# Fitting a helical minibinder to the penicillinase repressor

A phenylalanine on a helix of the penicillinase repressor from Bacteroidota sits among hydrophobic side chains from the first two helices of a 90-residue minibinder. That repressor is our target. Every structure here is predicted and every binding outcome is inferred from those structures, with nothing measured.

Target sequence: MTGIVKNRPQELTRAELEIMQVLWNRGAAVVHGILDEMDEPKPAYNTVSTIVRILEKKGFVAHKAYGKTHEYYPVVSKDDYARRYMDTVLNNFFGGSVSRLVSFFSEHKAISLEETDAILDMLKSRK

Starting binder: SQTLEEILEEFARNLKAAKSSAELVRAFAKAMMKIGKLFLQGYEEMARQVESEGEAAFIRRIGKIVYEIMMMGLEQFVREIKAELRKLNQ

This is the structural model for those sequences.
């Protein structure tokens, strides 16, 4: 379990991920706005301020300045992050299996739109 | 509930048995859904082990976010397959 999620490029810490979730939901926020959306226990203001600056250095967020106050917004969308996460999972947990999957697609391409819709329905039902 | 090893063994069997791209993608989607649920269960187990209710609630929120991200990635993967099929059918 614990080893499954540790080895990822551009992995977000739990605290970083929680802050990204706030920004993805709101679209943009100043640090106090991020804190307002967080459930207890809330980190200190300076902790959140530090983390958003780290997220900016990592390329996940940017800011717009209003005087001395920075409004932060996500540069990496939740959909883009999910795609990167899926790529990492495919490579780390399905190594040779990923290779086989890709090869099978390349050789056979025979999947219908109806079949893809059925698979999407299965995923949406979560059952 | 299945362990990670059991899920991966089942996936390997389904991959070998697959006769079409649809069966292959379905087997992968099912394995990923099971792994996502296993992650969520792991976060729930961690939450039950901590004494602080606040920390337990935080762990559960992270588990839900991770699960949602995994399902979003899987859905996006299938949608990209569908988009490629539409290009080929023009």

The phenylalanine is the target's F94. Beyond it, the binder's second helix reaches the target's C-terminal region, while the third runs from the target's R14 and E18, past Y85, to L113. Each variant below is built on the best design so far and compared with it.

## V25E and G54F

What do V25E and G54F do to affinity? They lower predicted affinity sharply.

No reliable complex emerges. The binder's V25, on helix 2, normally nestles against the target's F105, I111 and I119, where burying a carboxylate is probably costly. G54, on helix 3, only grazes the target's P41. Either substitution could contribute.

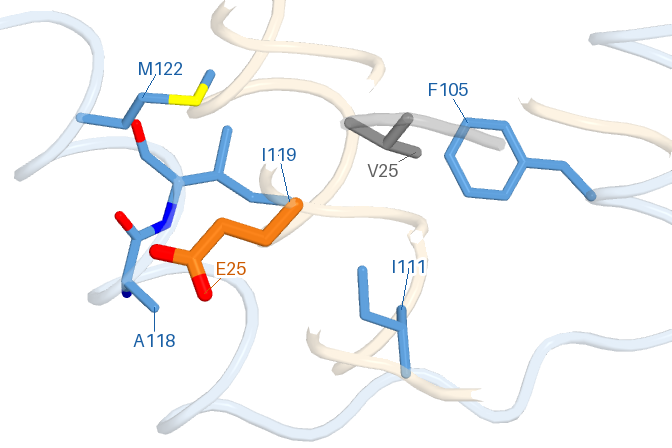
V25E laid onto the earlier pose, with the old side chain gray, the new one orange, and target residues including F105, I111 and I119 blue. These views use one predicted model apiece and draw its polar contacts as dashes; the text follows the consensus of the predictions, so the two can differ.

## K37Y and G54W

A colleague asks whether K37Y with G54W binds more poorly or more strongly: what should we say? More poorly, by prediction.

On binder helix 2, tyrosine gives up the lysine's hydrogen bond to the backbone of the target's R126 and finds no lasting partner. The tryptophan rests on the target's P41, so a large residue can fit at binder position 54, although the pair brings no benefit.

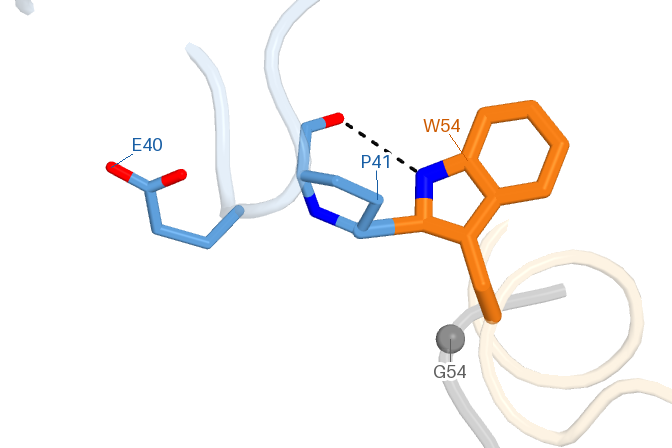
G54W beside the target's E40 and P41.

## M33E and R61H

If the binder carried M33E and R61H, would it bind more strongly? No, predicted binding stays about the same.

Histidine on helix 3 loses the arginine's salt bridges to the target's E18 and D39. Glutamate on helix 2 trades the methionine's contact with the target's L123 for a salt bridge to R126. These changes may offset each other.

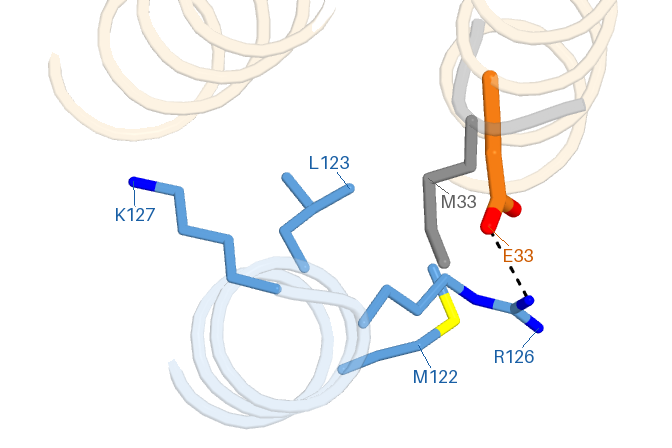
M33E near the target's M122, L123 and R126.

## K19V and I62Q

In which direction do K19V and I62Q push binding? Steeply downward, in the prediction.

The binder has no convincing placement. Its K19 lies in a loop without a stable target contact, whereas I62, on helix 3, leans on the target's R14. That makes I62Q the likelier cause, perhaps because isoleucine better suits the nonpolar stem of an arginine.

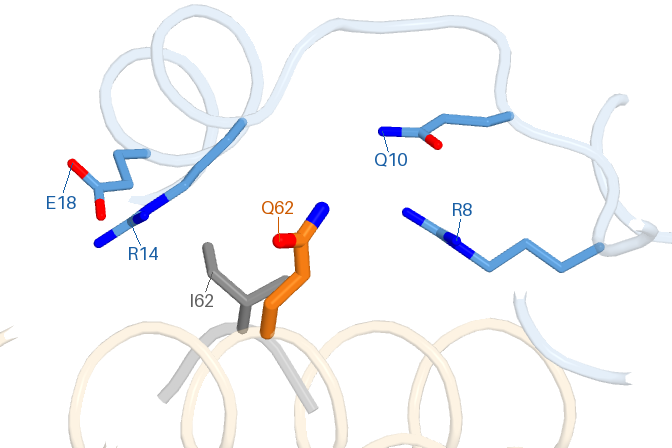
I62Q near the target's R14 and E18.

## L8F

What does L8F do to affinity? Nothing meaningful: predicted affinity holds steady.

The leucine on binder helix 1 touches the target's F94, and phenylalanine reaches both F93 and F94. The broader aromatic contact brings no clear advantage in this design, so the starting sequence stays.

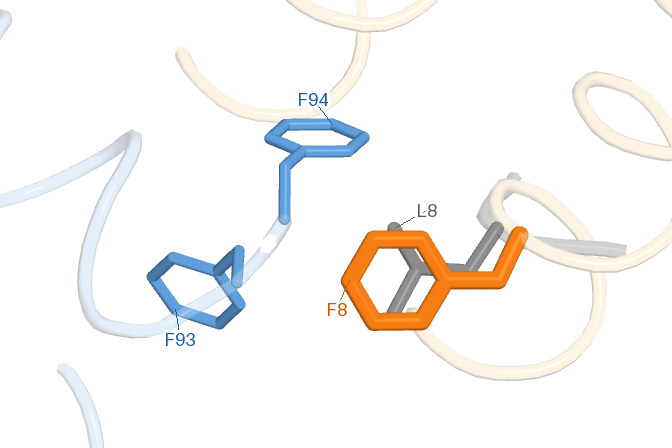
L8F beside the target's F93 and F94.

## I69W

Should our colleague expect weaker or stronger binding from I69W? Much weaker, according to the prediction.

The isoleucine on binder helix 3 fits against the target's Y81, A82 and Y85, and with tryptophan there is no trustworthy bound arrangement. Both side chains are hydrophobic, so the likely problem is a ring system too large for the space.

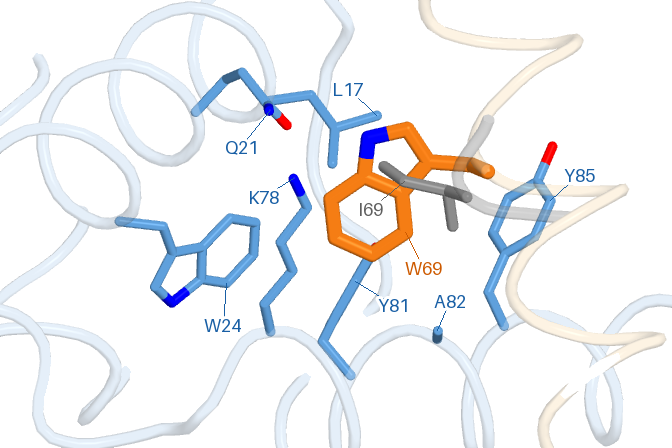
I69W among target residues including Y81, A82 and Y85.

## L8I and A22M

Would L8I with A22M strengthen binding? No, modelled binding is comparable.

The binder's position 8 switches from the target's F94 to F93. Near the start of helix 2, methionine keeps the alanine's contact with the target's E115 and swaps I111 for I119. Packing seems to be redistributed without improving.

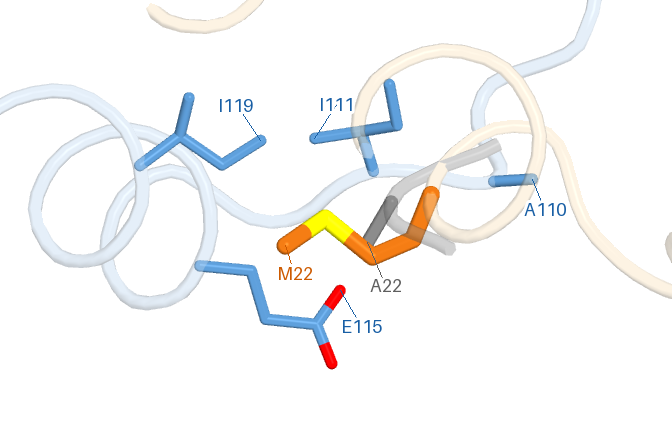
A22M near the target's I111, E115 and I119.

## V25R and F77A

Which way do V25R and F77A move binding? Predicted binding goes down.

Arginine loses the valine's contacts with the target's F105 and I111, lying against E115 and I119 instead. On binder helix 3, alanine scarcely reaches the target where F77 meets its L101 and F105. Both substitutions plausibly thin out the same hydrophobic cluster.

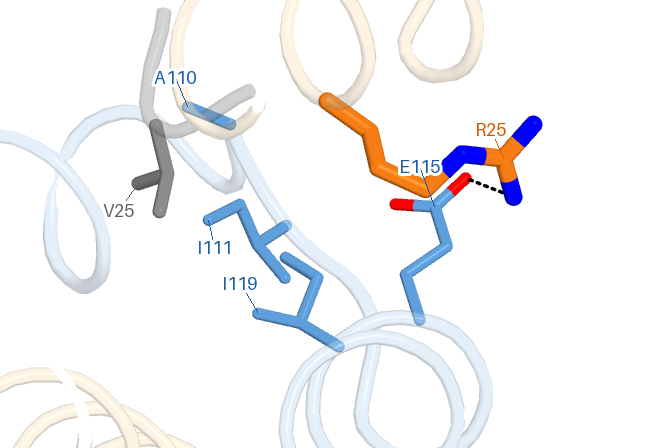
V25R near the target's I111, E115 and I119, with the old binder laid onto the new pose.

## K37E and M70H

What do K37E and M70H do to affinity? They raise predicted affinity, making this the best design so far.

On binder helix 3, M70 simply rests against the target's Y85. Histidine keeps that contact, adds a hydrogen bond to Y85 and reaches the target's M86. The binder's E37 loses the lysine's backbone hydrogen bond and has no regular partner. Histidine offers the more visible explanation, but the substitutions are not tested separately, and both carry forward.

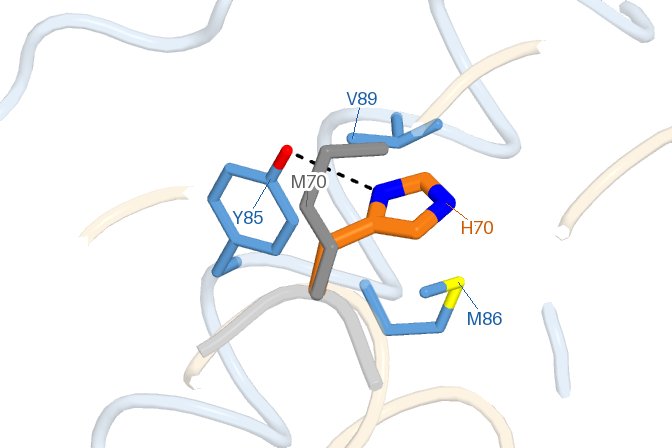
M70H beside the target's Y85, M86 and V89.

## M72E

How would you answer a colleague who wonders whether M72E helps or hurts? It hurts predicted binding badly.

The methionine on binder helix 3 lies across the target's K78 and D79. Glutamate touches the target's A82 but brings its negative charge close to D79. Repulsion is a reasonable explanation, and a nearby lysine clearly does not guarantee a salt bridge.

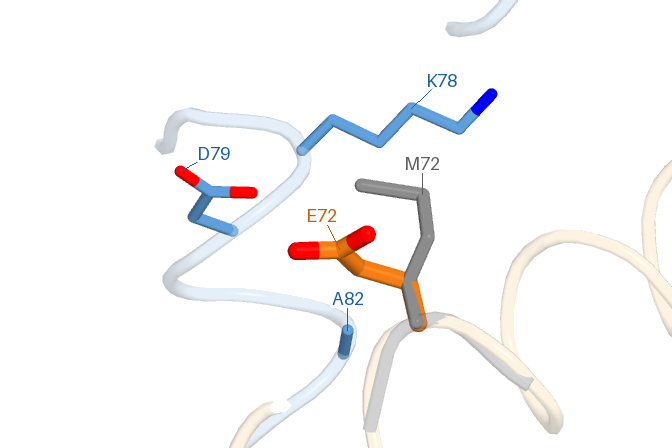
M72E near the target's K78, D79 and A82.

## F28E and G54L

If the binder carried F28E and G54L, would it hold on more tightly? No, it is expected to bind far more weakly.

The complex cannot be modelled with confidence. F28, on binder helix 2, ordinarily sits among the target's L90, F94 and L101, an oily setting poorly suited to a charge. That probably matters most, though leucine at binder position 54 cannot be cleared.

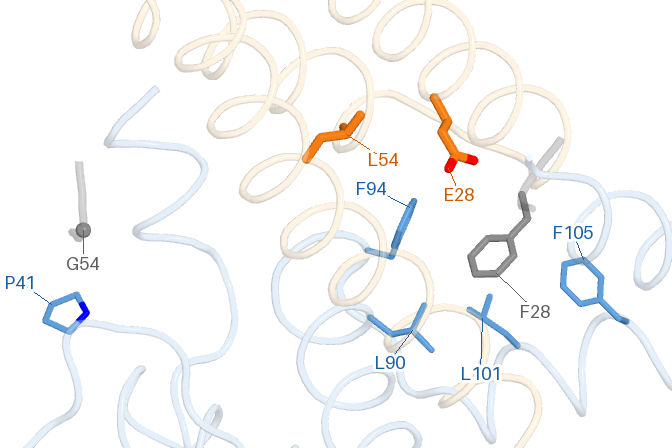
F28E and G54L laid onto the earlier pose, with the target's P41, L90, F94, L101 and F105.

## A22L and Y43M

In which direction do A22L and Y43M push binding? Downward, as computed.

Leucine touches the target's E115 just as alanine does. In the best design so far, Y43 on helix 2 contacts the target's V5 and hydrogen-bonds to R8, and methionine maintains neither interaction. Other binder contacts with the target's I4 also disappear, suggesting a looser hold on its N-terminus.

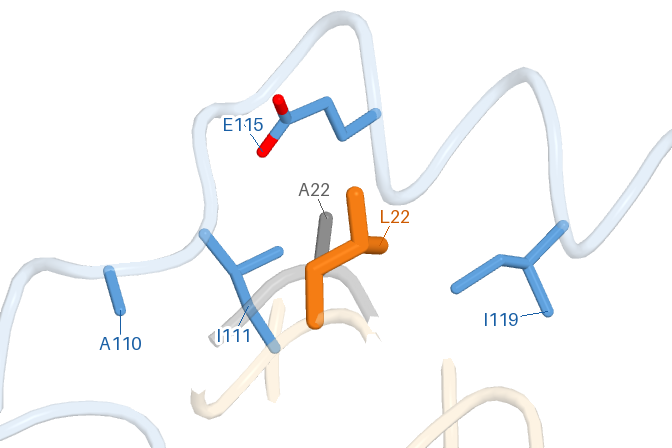
A22L near the target's I111, E115 and I119.

## L8F alongside E37 and H70

What does L8F do to affinity now that the binder carries E37 and H70? It raises predicted affinity and is kept.

Phenylalanine again extends the leucine's contact with the target's F94 to include F93, and this time the binder's I35 also gains F93. The local contacts resemble those of the earlier L8F variant, so they do not fully explain the difference. A substitution's value apparently depends on the sequence around it.

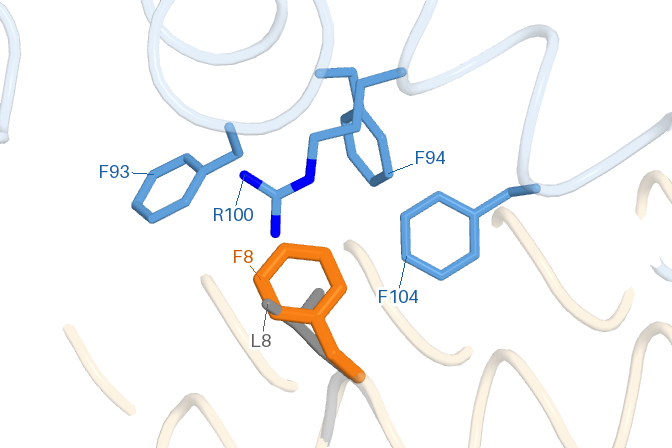
L8F near the target's F93, F94 and F104, with the old binder laid onto the new pose.

## I65T and G73Y

Should a colleague bet on tighter or looser binding with I65T and G73Y? The prediction is far looser.

No dependable binding geometry results. Both positions lie on binder helix 3, where I65 meets the target's L17 and Q21, and G73 brushes the target's A82 and M86. Threonine offers less nonpolar surface, while tyrosine may crowd the helices apart.

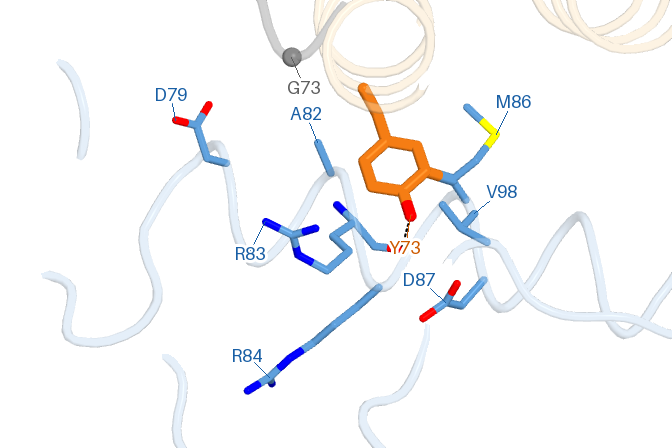
G73Y among target residues including A82, R83 and M86.

## G42Q and I65W

Would binding get stronger with G42Q and I65W? No, it is predicted to weaken.

Tryptophan retains the isoleucine's contacts with the target's L17 and Q21 and adds E18. On binder helix 2, G42 skims the target's I4 and V5, while glutamine finds no consistent partner. These contacts do not clearly explain the decline.

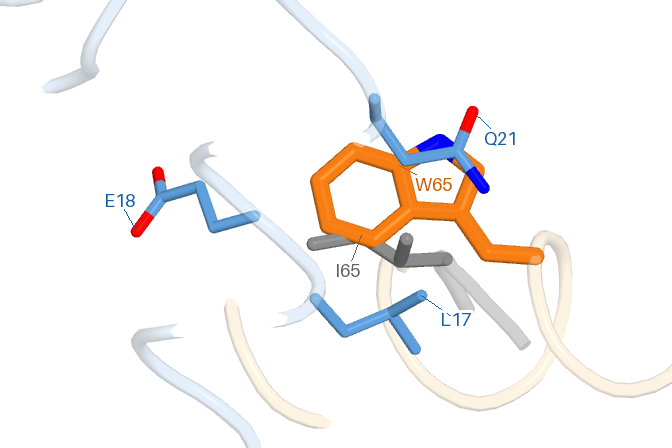
I65W beside the target's L17, E18 and Q21.

## F39Q and F58Y

Where do F39Q and F58Y take binding? Downward, in the model.

On binder helix 2, glutamine gains a hydrogen bond to the target's Y85 but loses the phenylalanine's contact with F93. On helix 3, tyrosine keeps the target's E18 and lets go of R14. The new hydrogen bond may be too little to repay the lost packing.

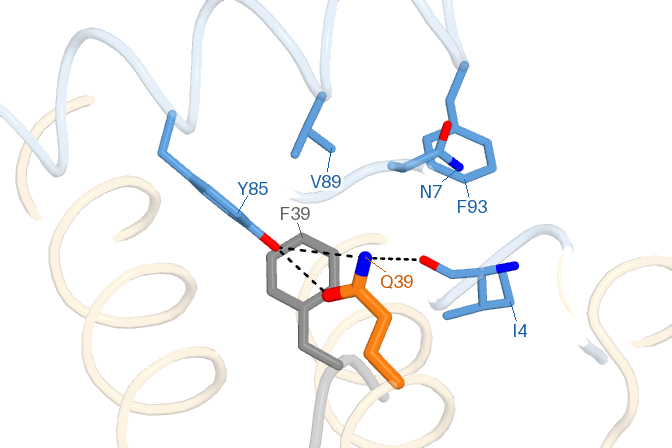
F39Q near the target's I4, Y85 and F93.

## M46E and F77L

What do M46E and F77L do to affinity? They raise predicted affinity, and both join the best design so far.

On binder helix 2, M46 touches the target's V5 and R14, whereas glutamate forms a salt bridge with R14. The binder's F77, which by now contacts the target's L90, L123 and R126, gives way to a leucine against M86 and V98. Charge pairing, a better hydrophobic fit or both could be responsible.

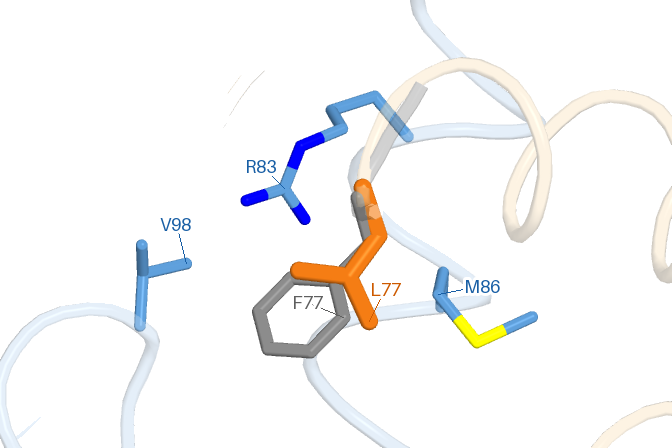
F77L near the target's R83, M86 and V98, with the old binder laid onto the new pose.

## M32K and Y67W

What should we tell a colleague to expect from M32K and Y67W? A large drop in predicted binding.

M32, on binder helix 2, lies against the target's M86, V89 and F94, a patch that lysine hardly engages. On helix 3, tryptophan loses the tyrosine's faint contact with the target's R126. The binder shifts, and its F8 and F11 leave the target's F94, plausibly because a charge disrupts this nonpolar region.

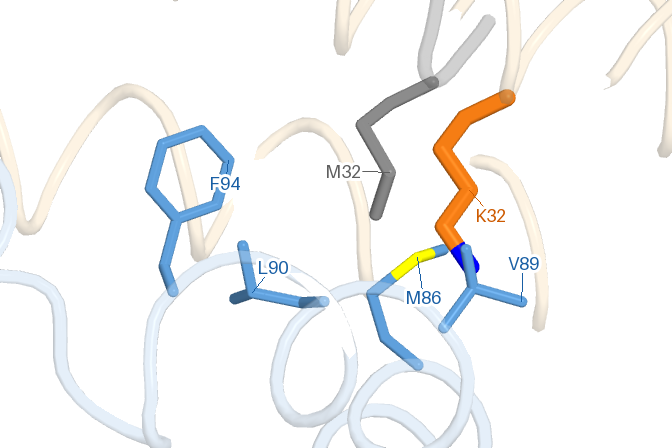
M32K near the target's M86, V89, L90 and F94.

## K19R and R79M

If the binder carried K19R and R79M, would binding get stronger? No, computed binding is about the same, and neither is kept.

On binder helix 3, methionine removes a positive charge near the target's K124 but also loses the contact with L120, possibly an even trade. In the binder's loop, K19 only brushes the target's H108, and arginine makes no persistent contact.

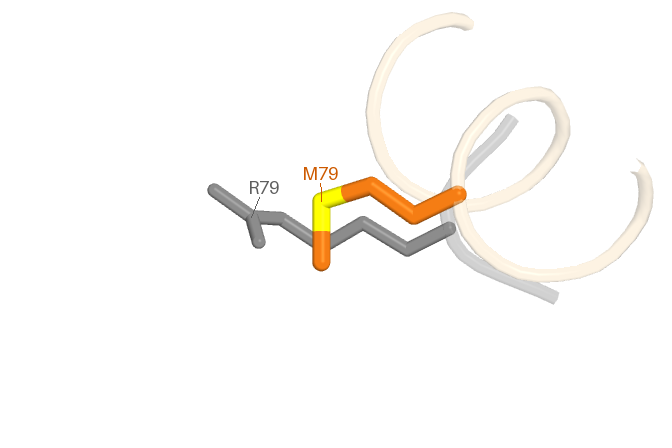
R79M with the old binder laid onto the new pose and no target residue close enough to draw.

## The design with L8F, K37E, M46E, M70H and F77L

The best design overall carries these five substitutions. It is predicted to bind far better than the start, with a confidently modelled interface.

Final binder: SQTLEEIFEEFARNLKAAKSSAELVRAFAKAMMKIGELFLQGYEEEARQVESEGEAAFIRRIGKIVYEIHMMGLEQLVREIKAELRKLNQ

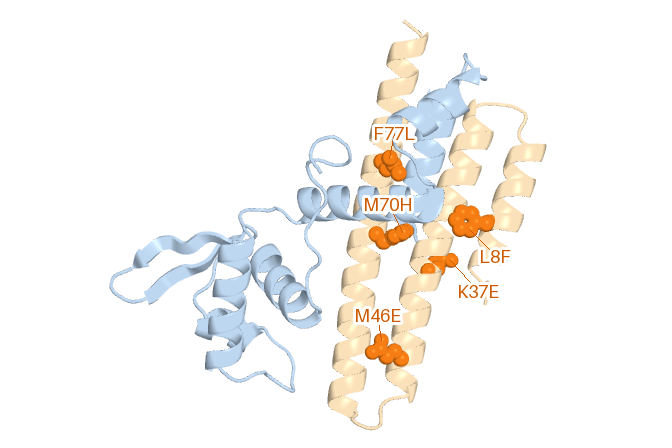
The final complex, with the target pale blue, the binder pale orange and the side chains that differ from the start as orange spheres.

## What this target wants from a binder

The predictions favor hydrophobic cover over the target's F93, F94 and F105 and their neighbors. The binder supplies it through F8, V25, F28, M32 and F39, although the advantage of F8 appears only once E37 and H70 are present.

Along binder helix 3, they favor moderately sized nonpolar side chains: isoleucines at 62, 65 and 69, methionine at 72 and leucine at 77. Polar residues appear useful where they have a specific partner, as the binder's H70 has in the target's Y85 and its E46 has in the target's R14. Support for H70, E46 and L77 comes from paired substitutions, so their individual contributions remain uncertain.

The clearest things to avoid are tryptophan at binder position 69 and glutamate at 72, each of which sharply lowers predicted binding alone. Paired variants also argue against charges at binder positions 25, 28 and 32, polar replacements at 62 and 65, and bulky residues in place of G54 or G73.